# Fitting a minibinder to a bacterial YdcF family protein

A tyrosine stands out at this site on the target, a bacterial YdcF family protein. It gives the starting binder both an aromatic surface to lean on and a stretch of backbone to pair with. Nearby lies a helix with a nonpolar face, flanked by glutamates. Every structure and binding outcome here is a computed prediction, and none has been measured.

Target sequence: MIESATYINKLAKFCGKKELEELSQDNLKQHFNLEQVDILVLFGGSILQGGDYLAEAIQNKIAKNYIIVGGYGHTSVSLFEQMEKEIPGITKNISSEAELFAKYLKEKYQLTPDFLEVESTNCGNNITNLLALIAENNLEMNSLLIMQDATMQLRMDATLRKYLLKEIPIINFPTYEVEVLVQNNELVYDSLIPGMWEMERYVSLLMGEIPRLMDNLVGYGPKGKDFIAHVDIPDDVIKAYKALQEIFPASTREANPEFASKQKITYYHRIPKY

Starting binder sequence: MEDLSMSELVELIRRLEIAYEKTKSGKIKDILQSQIDEAESILFRKIIEQMNGNGGGKNSVFKP

Predicted complex (target, then binder):
């Protein structure tokens, strides 16, 4: 059980790539020699805490333009429920995650983003629809900061890098960070995050990322489906993944890309079409 | 489809995906998928052309 938590946290740290400690101009200048990024993007998901981080980013003026990306899909129900609990009535006449986050920002913080993208439903079209919005509005994009569910933060970065030159800074800041602990012989989170995945689901999502990130004939890298740029996976992450396969054999079948459908739009860990 | 703006192509693709999901016939699904693929190809080309420019723009951010 303690070994399981160690392995889960290893995957979580890898998948939830975080490159900035604080959403501040000082931290951005210290680590990237930038006063602002050109574009900051919040990708929608089930965890409303991303809206609070977006508000912090706007208040600290760390970007020239703030964009929220997210349409409506199966996992949106969880976000809508959590948002309704936080601000009763907020979901009225709202049909996308991006619109919901924008309303959350307005109601709680009296802030507004610069652009919304409301049609995207999976990792691949999140990126292509974002790029279409940027292109059509002639926005400068020489640096980005991207905020996504921690389970798929790295894959979102890799999807974006498939379309971009390596020279542009892309800064990863996932919408939450948790550690899994053992308490009373059960796996628990170290903090309470509203709308957080059930533990089994969280483990399944993390384990699903590893075979997708592997650059082989069945993965999403250039040697396989070519949906994402190449990702180097450290040996200790591979070891943790293999150990978890032995502990959670049901999650192993769900994680295998050969059994994953391009049309699993109804689950949070959607597979990009590209 | 070439006449559509990037934002119109994004909307078209979404509507075609919804139709695809609601369709029972495999043959009709294949037709819808073909239309999605064409729209996505056009969209991506328009994105590249707009952001990179014809002169091989400095700081090209997209690969063909």
């Amino acid at each position: 059980m303690i070994e399981s938590a160690t392995y889960i946290n290893k995957l979580a740290k890898f998948c939830g790539k975080k490159e900035l400690e604080e959403l501040s101009q000082d931290n951005l200048k210290q680590h990237f020699n930038l006063e602002q990024v050109d574009i900051l993007v919040l990708f929608g998901g089930s965890i409303l805490q991303g809206g609070d981080y977006l508000a912090e980013a706007i208040q600290n003026k760390i970007a020239k333009n703030y964009i929220i990306v997210g349409g409506y899909g199966h996992t949106s129900v969880s976000l809508f429920e959590q948002m309704e609990k936080e601000i009763p009535g907020i979901t009225k006449n709202i049909s996308s995650e991006a619109e919901l986050f924008a309303k959350y920002l307005k109601e709680k913080y009296q802030l507004t983003p610069d652009f919304l993208e409301v049609e995207s439903t999976n990792c691949g079209n999140n990126i292509t629809n974002l790029l279409a919005l940027i292109a059509e509005n002639n926005l400068e994009m020489n640096s980005l900061l991207i905020m996504q569910d921690a389970t798929m933060q790295l894959r979102m970065d890799a999807t974006l890098r498939k379309y971009l030159l390596k020279e542009i800074p892309i800064i990863n800041f996932p919408t939450y960070e948790v550690e899994v602990l053992v308490q009373n012989n059960e796996l628990v989170y170290d903090s309470l995050i509203p709308g957080m995945w059930e533990m089994e689901r969280y483990v399944s999502l993390l384990m699903g990322e590893i075979p997708r990130l592997m650059d082989n004939l069945v993965g999403y890298g250039p040697k396989g489906k070519d949906f994402i740029a190449h990702v180097d996976i450290p040996d200790d992450v591979i070891k943790a993944y293999k150990a978890l396969q032995e502990i959670f054999p049901a999650s192993t079948r769900e994680a295998n890309p050969e059994f994953a459908s391009k049309q699993k739009i109804t689950y949070y860990h959607r597979i990009p079409k590209y | 489809m070439e006449d559509l703006s990037m934002s119109e192509l994004v909307e078209l693709i979404r509507r075609l995906e919804i139709a695809y999901e609601k369709t029972k016939s495999g043959k009709i699904k294949d037709i819808l998928q073909s239309q999605i693929d064409e729209a996505e190809s056009i969209l991506f080309r328009k994105i590249i052309e707009q952001m990179n420019g014809n002169g091989g723009g400095k700081n090209s951010v997209f690969k063909p």

The 64-residue binder has two helices and a tail, which runs past that tyrosine, the target's Tyr163. Each candidate is compared with the baseline, the best design so far, and a swap carries forward only when its candidate becomes the baseline.

## Along the binder's second helix

What does E40V do, given that the binder's Glu40 has no steady partner on the target?

Result: The candidate scores level with the baseline. Val40 meets the target's His269, and the binder's Phe44 reaches the target's Thr128, but the added contacts bring no predicted gain.

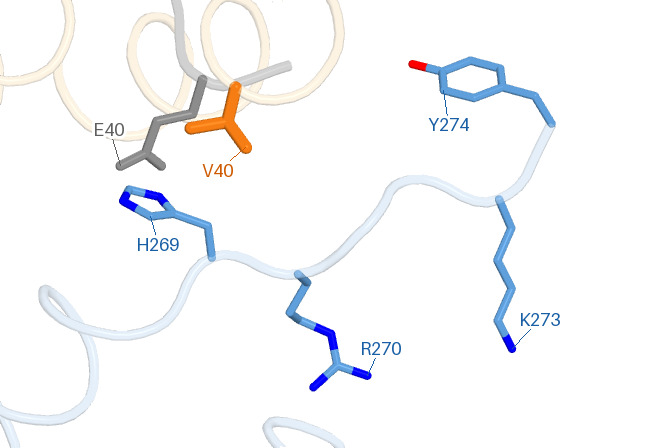
E40V, with the old side chain in gray, the new one in orange, and the target's His269, Arg270, Lys273 and Tyr274 in blue. The close-ups each come from a single predicted structure, whose polar contacts are dashed; the description keeps to bonds found in a majority of the models.

The binder's Met51 rests against the target's Ile134, Ala135 and Met141. How does M51S fare?

Result: The swap is expected to hurt. No reliable bound arrangement emerges, but a short, polar serine probably cannot cover the nonpolar patch that methionine spans.

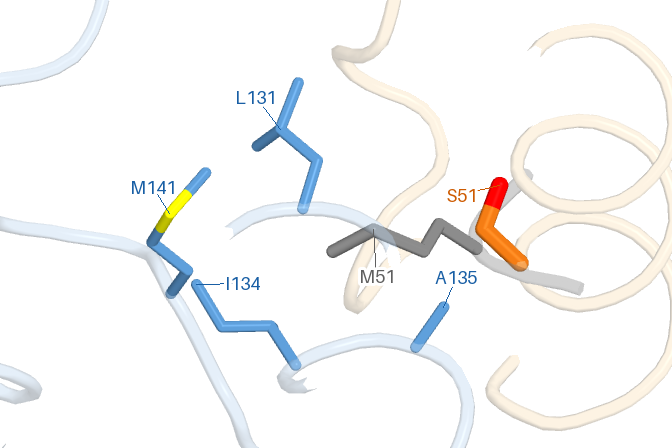
M51S beside the target's Leu131, Ile134, Ala135 and Met141.

Next door, Gln50 lies against the target's Ala135 and hydrogen-bonds to its Asn138. What follows from Q50K?

Result: This candidate is superior by the score and becomes the baseline. Lys50 keeps the same partners. In the binder's tail, Val61 now meets the target's Ile168, and Lys63 hydrogen-bonds to the target's backbone at Arg161. Positive charge may suit the neighbourhood of the target's Glu136, though no salt bridge appears.

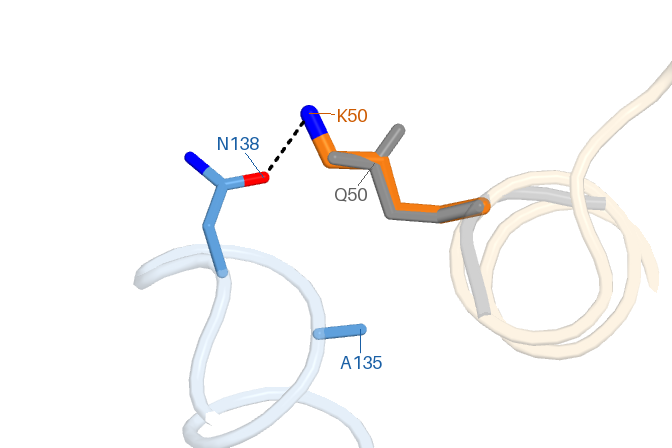
Q50K with the target's Ala135 and Asn138.

## Along the binder's first helix

How does V10L play out, when the binder's Val10 sits against the target's Glu119 and Asn129?

Result: It is predicted to be tolerated, without benefit. Leu10 touches the target's Asn129 and Ala132, and the binder shifts. Its Ser7 loses hydrogen bonding to the target's Glu136, and its Arg15 loses a salt bridge to Glu119. The new packing may just offset those losses.

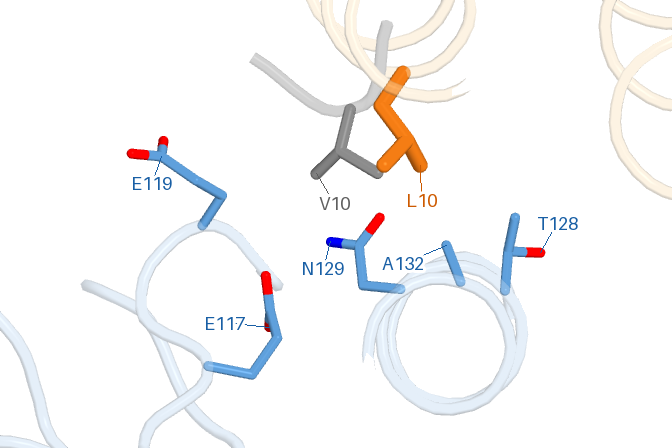
V10L among the target's Glu117, Glu119, Thr128, Asn129 and Ala132.

The binder's Glu17 only grazes the target's Asn125. What happens with the shorter acid of E17D?

Result: The predicted effect is neutral. Asp17 forms a salt bridge with the target's Arg270, while the same Ser7 and Arg15 links disappear. One set of polar contacts seems to be traded for another.

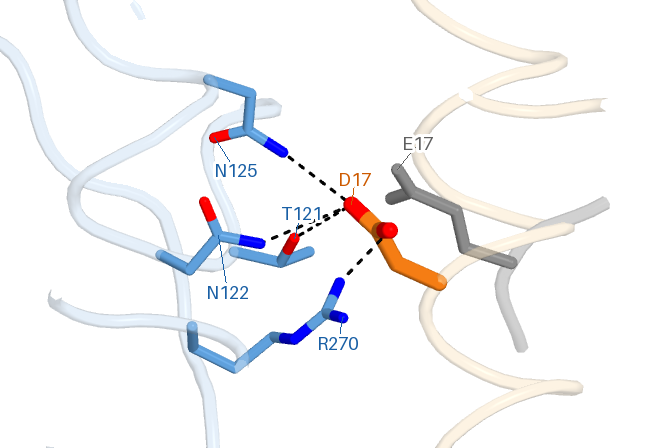
E17D near the target's Thr121, Asn122, Asn125 and Arg270.

## The target's helical face and its margins

The binder's Ile47 nestles against the target's Leu131 and Ala132. What does an aromatic ring, through I47F, do here?

Result: The swap is predicted to be severely damaging. The binder cannot be placed with confidence, so its new contacts are unknown. The ring may be too bulky for the space.

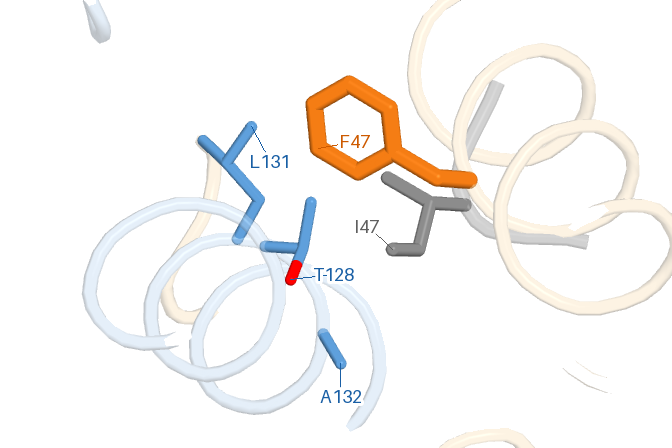
I47F, laid onto the baseline's pose, with the target's Thr128, Leu131 and Ala132.

And I47L, which offers the target's Leu131 and Ala132 the same atoms as isoleucine, differently arranged?

Result: The candidate scores far below the baseline, again without a trustworthy pose. Bulk alone cannot explain both outcomes. Leucine and phenylalanine both lack isoleucine's branch next to the backbone, which suggests that this spot selects for shape.

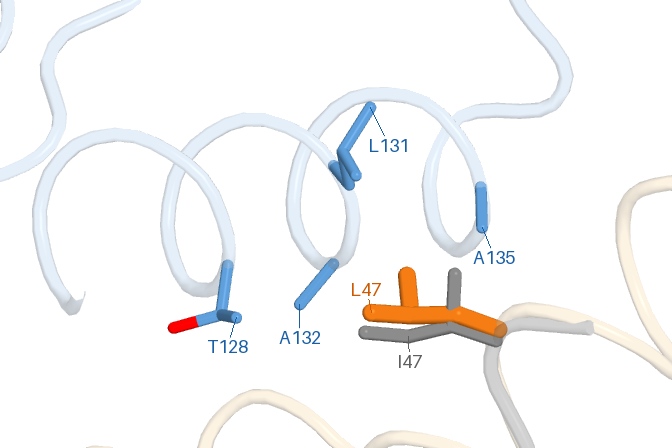
I47L, laid onto the baseline's pose, with the target's Thr128, Leu131, Ala132 and Ala135.

The binder's Met6 stretches across the target's Ala132, Ala135 and Glu136. How does M6L compare?

Result: The two score about alike. Leu6 keeps Ala135 and Glu136 but leaves Ala132. The binder's Lys50 gains contact with Glu136, while Ser7 stops hydrogen-bonding to it. Either nonpolar side chain apparently covers this surface adequately.

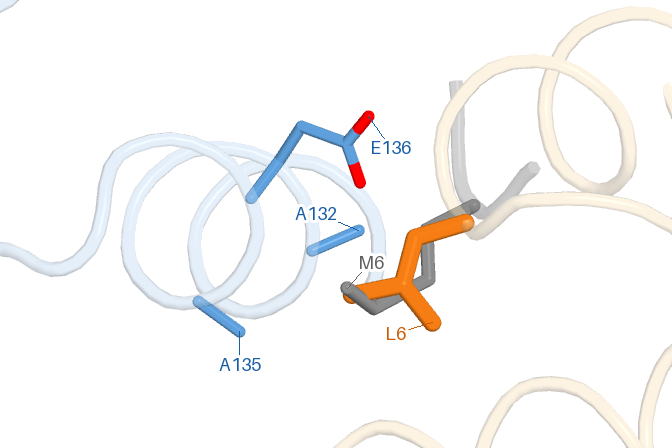
M6L facing the target's Ala132, Ala135 and Glu136.

What about K50N, replacing the binder lysine that touches the target's Ala135 and hydrogen-bonds to Asn138?

Result: The predicted effect is negative, and the pose is too uncertain to read. Asparagine is shorter than both glutamine and lysine, so it may lack the reach to lie across Ala135 and still bond to Asn138.

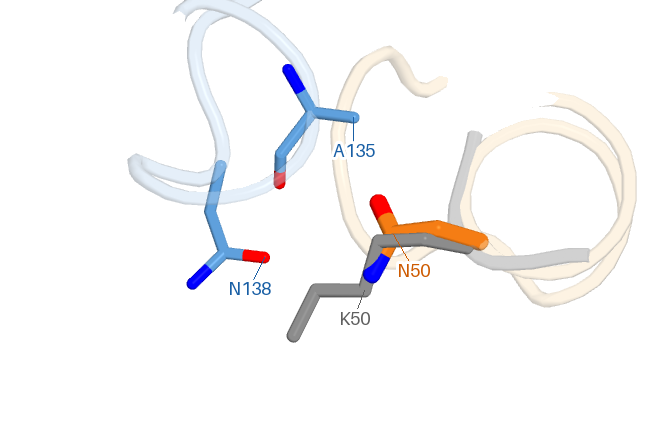
K50N with the target's Ala135 and Asn138.

The binder's Arg14 leans on Glu119 and Thr121, in a target loop. Where does R14H land?

Result: It is inferior by the score, although His14 keeps those neighbours and adds a hydrogen bond to Glu119. Histidine is shorter and mostly uncharged at neutral pH, so it may complement the acidic loop less well than arginine.

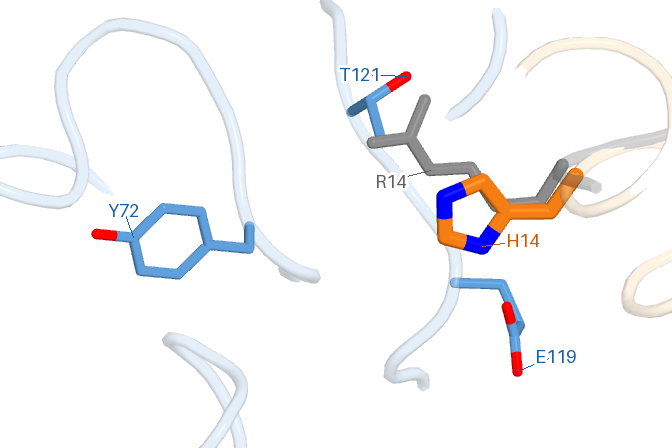
R14H beside the target's Tyr72, Glu119 and Thr121.

What comes of L43M, where the binder's Leu43 just brushes the target's Ala132?

Result: The swap is expected to make little difference. Met43 settles more fully against Ala132, and a hydrogen bond involving backbone appears between the binder's Met6 and the target's Glu136. Position 43 may be too peripheral for closer packing to matter.

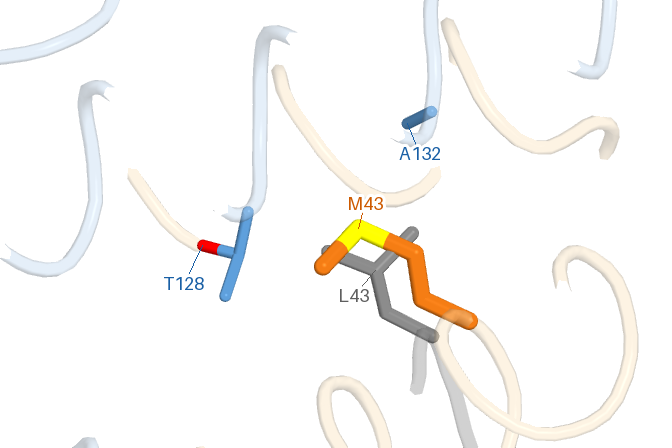
L43M with the target's Thr128 and Ala132.

## The binder's tail and the surface of its first helix

In the tail, Phe62 contacts the target's Leu131, Tyr163 and Leu164. What is the effect of F62L?

Result: The candidate scores far above the baseline and replaces it. Leu62 still touches Leu131 and Tyr163. The binder's Lys63 now lies against Tyr163 too, and Met6 gains the backbone-type hydrogen bond with the target's Glu136, while the tail lets go of the target's Ile168 and Arg161. A smaller side chain may let the tail seat more comfortably, but the contacts do not explain so large a gain.

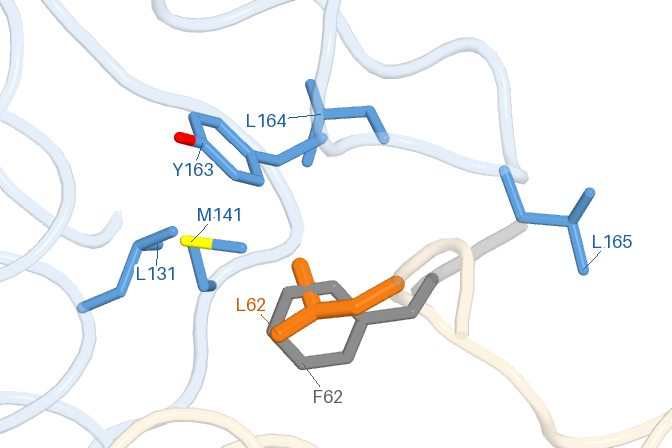
F62L among the target's Leu131, Met141, Tyr163, Leu164 and Leu165.

The binder's Glu11 sits near the like charge of the target's Glu119. Its Lys63 pairs backbone to backbone with the target's Tyr163 and lies along Tyr163, Leu164 and Leu165. How does E11K/K63Y turn out?

Result: The pair is predicted to be advantageous, and both swaps join the baseline. Lys11 rests against Glu119, Tyr63 keeps the contacts Lys63 had, and the new hydrogen bond at Met6 disappears. Relief of charge repulsion is one plausible reason, and a ring better suited to nonpolar neighbours is another. Since the swaps arrive together, neither can be credited alone.

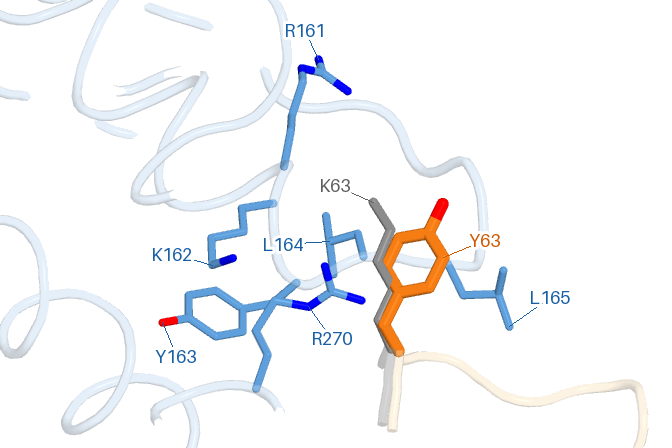
K63Y with the target's Arg161, Lys162, Tyr163, Leu164, Leu165 and Arg270.

The binder's Tyr20 makes glancing contact with the target's Lys264. What does Y20D change?

Result: The score stays about where it was. Asp20 finds no lasting partner, which suggests that the ring contributed little. The binder's Glu17 and Glu40 gain salt bridges to the target's Lys273, with no net predicted benefit.

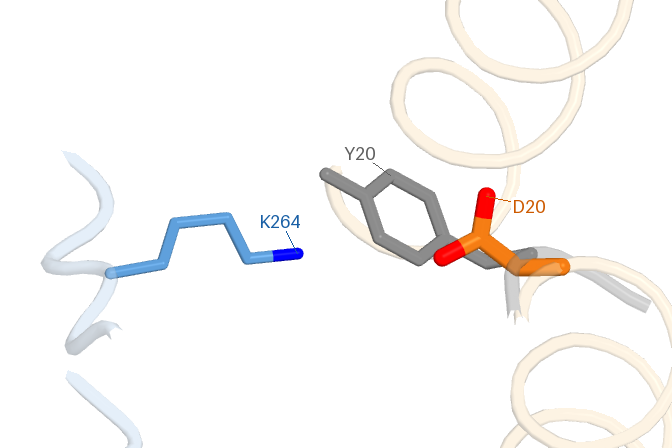
Y20D near the target's Lys264.

With the binder's Lys11 lying against the target's Glu119, how does K11R do?

Result: It is predicted to be tolerated, and the baseline stands. Arg11 also touches Glu119, and the binder's Ser5 gains a hydrogen bond to the target's Glu136. The two long, positive side chains appear interchangeable here.

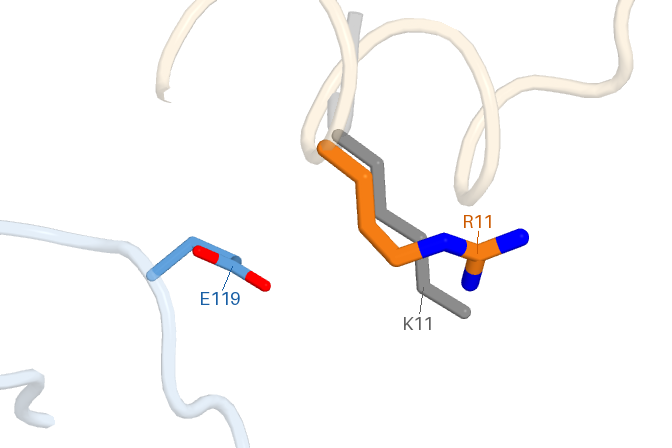
K11R facing the target's Glu119.

The binder's Pro64 holds no steady contact with the target. What happens with P64E?

Result: The swap is expected to hurt. Glu64 merely skims the target's Tyr274, and the binder's Leu62 regains a contact with the target's Leu131 that had lapsed in the baseline. Neither change explains the drop, though proline's rigidity may help hold the tail in shape.

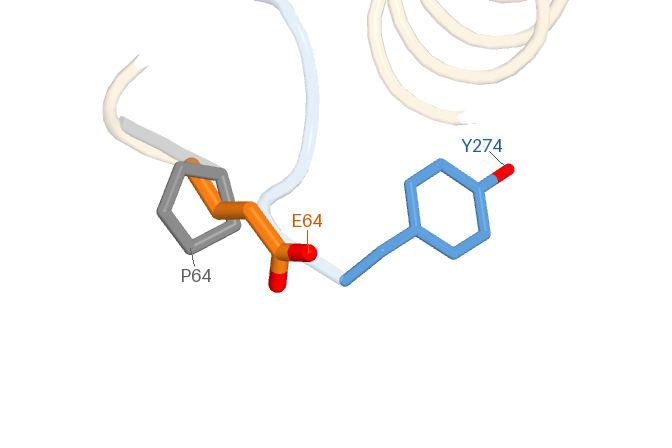
P64E near the target's Tyr274.

## The whole interface

The best design overall carries E11K/Q50K/F62L/K63Y and scores far above the start, with a confidently predicted interface.

Final binder sequence: MEDLSMSELVKLIRRLEIAYEKTKSGKIKDILQSQIDEAESILFRKIIEKMNGNGGGKNSVLYP

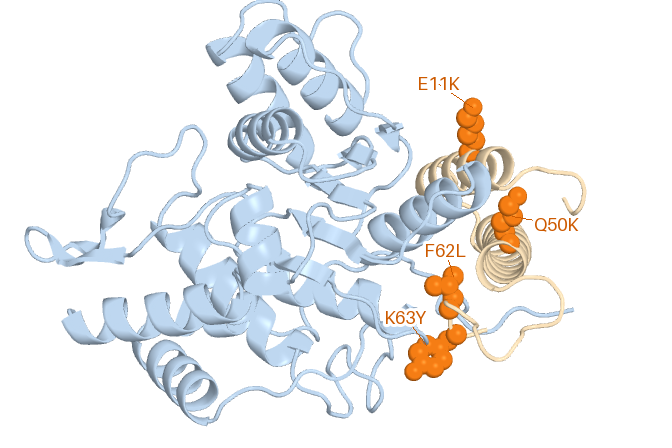
The final complex, with the target in pale blue, the binder in pale orange, and side chains that differ from the start as orange spheres.

The predictions favor a well-shaped nonpolar centre, with the binder's Ile47 on the target's Leu131 and Ala132, and its Met51 on the target's Ala135 and Met141. Beside them, position 50 prefers a long side chain with a polar tip, lysine being the best tried. The tail pairs its backbone with the target's around Tyr163 and Leu165, and does best with leucine at 62 and proline at 64. Facing the target's Glu119, arginine is favored at binder position 14. Lysine or arginine at 11 is favored in combination with tyrosine at 63.

The same predictions argue against leucine or phenylalanine at binder position 47, short polar residues at 50 and 51, histidine at 14, phenylalanine at 62 and glutamate at 64. Positions 6, 10, 17, 20, 40 and 43 accept the swaps tried without improving, so an extra modelled contact is not in itself a reason to keep a change.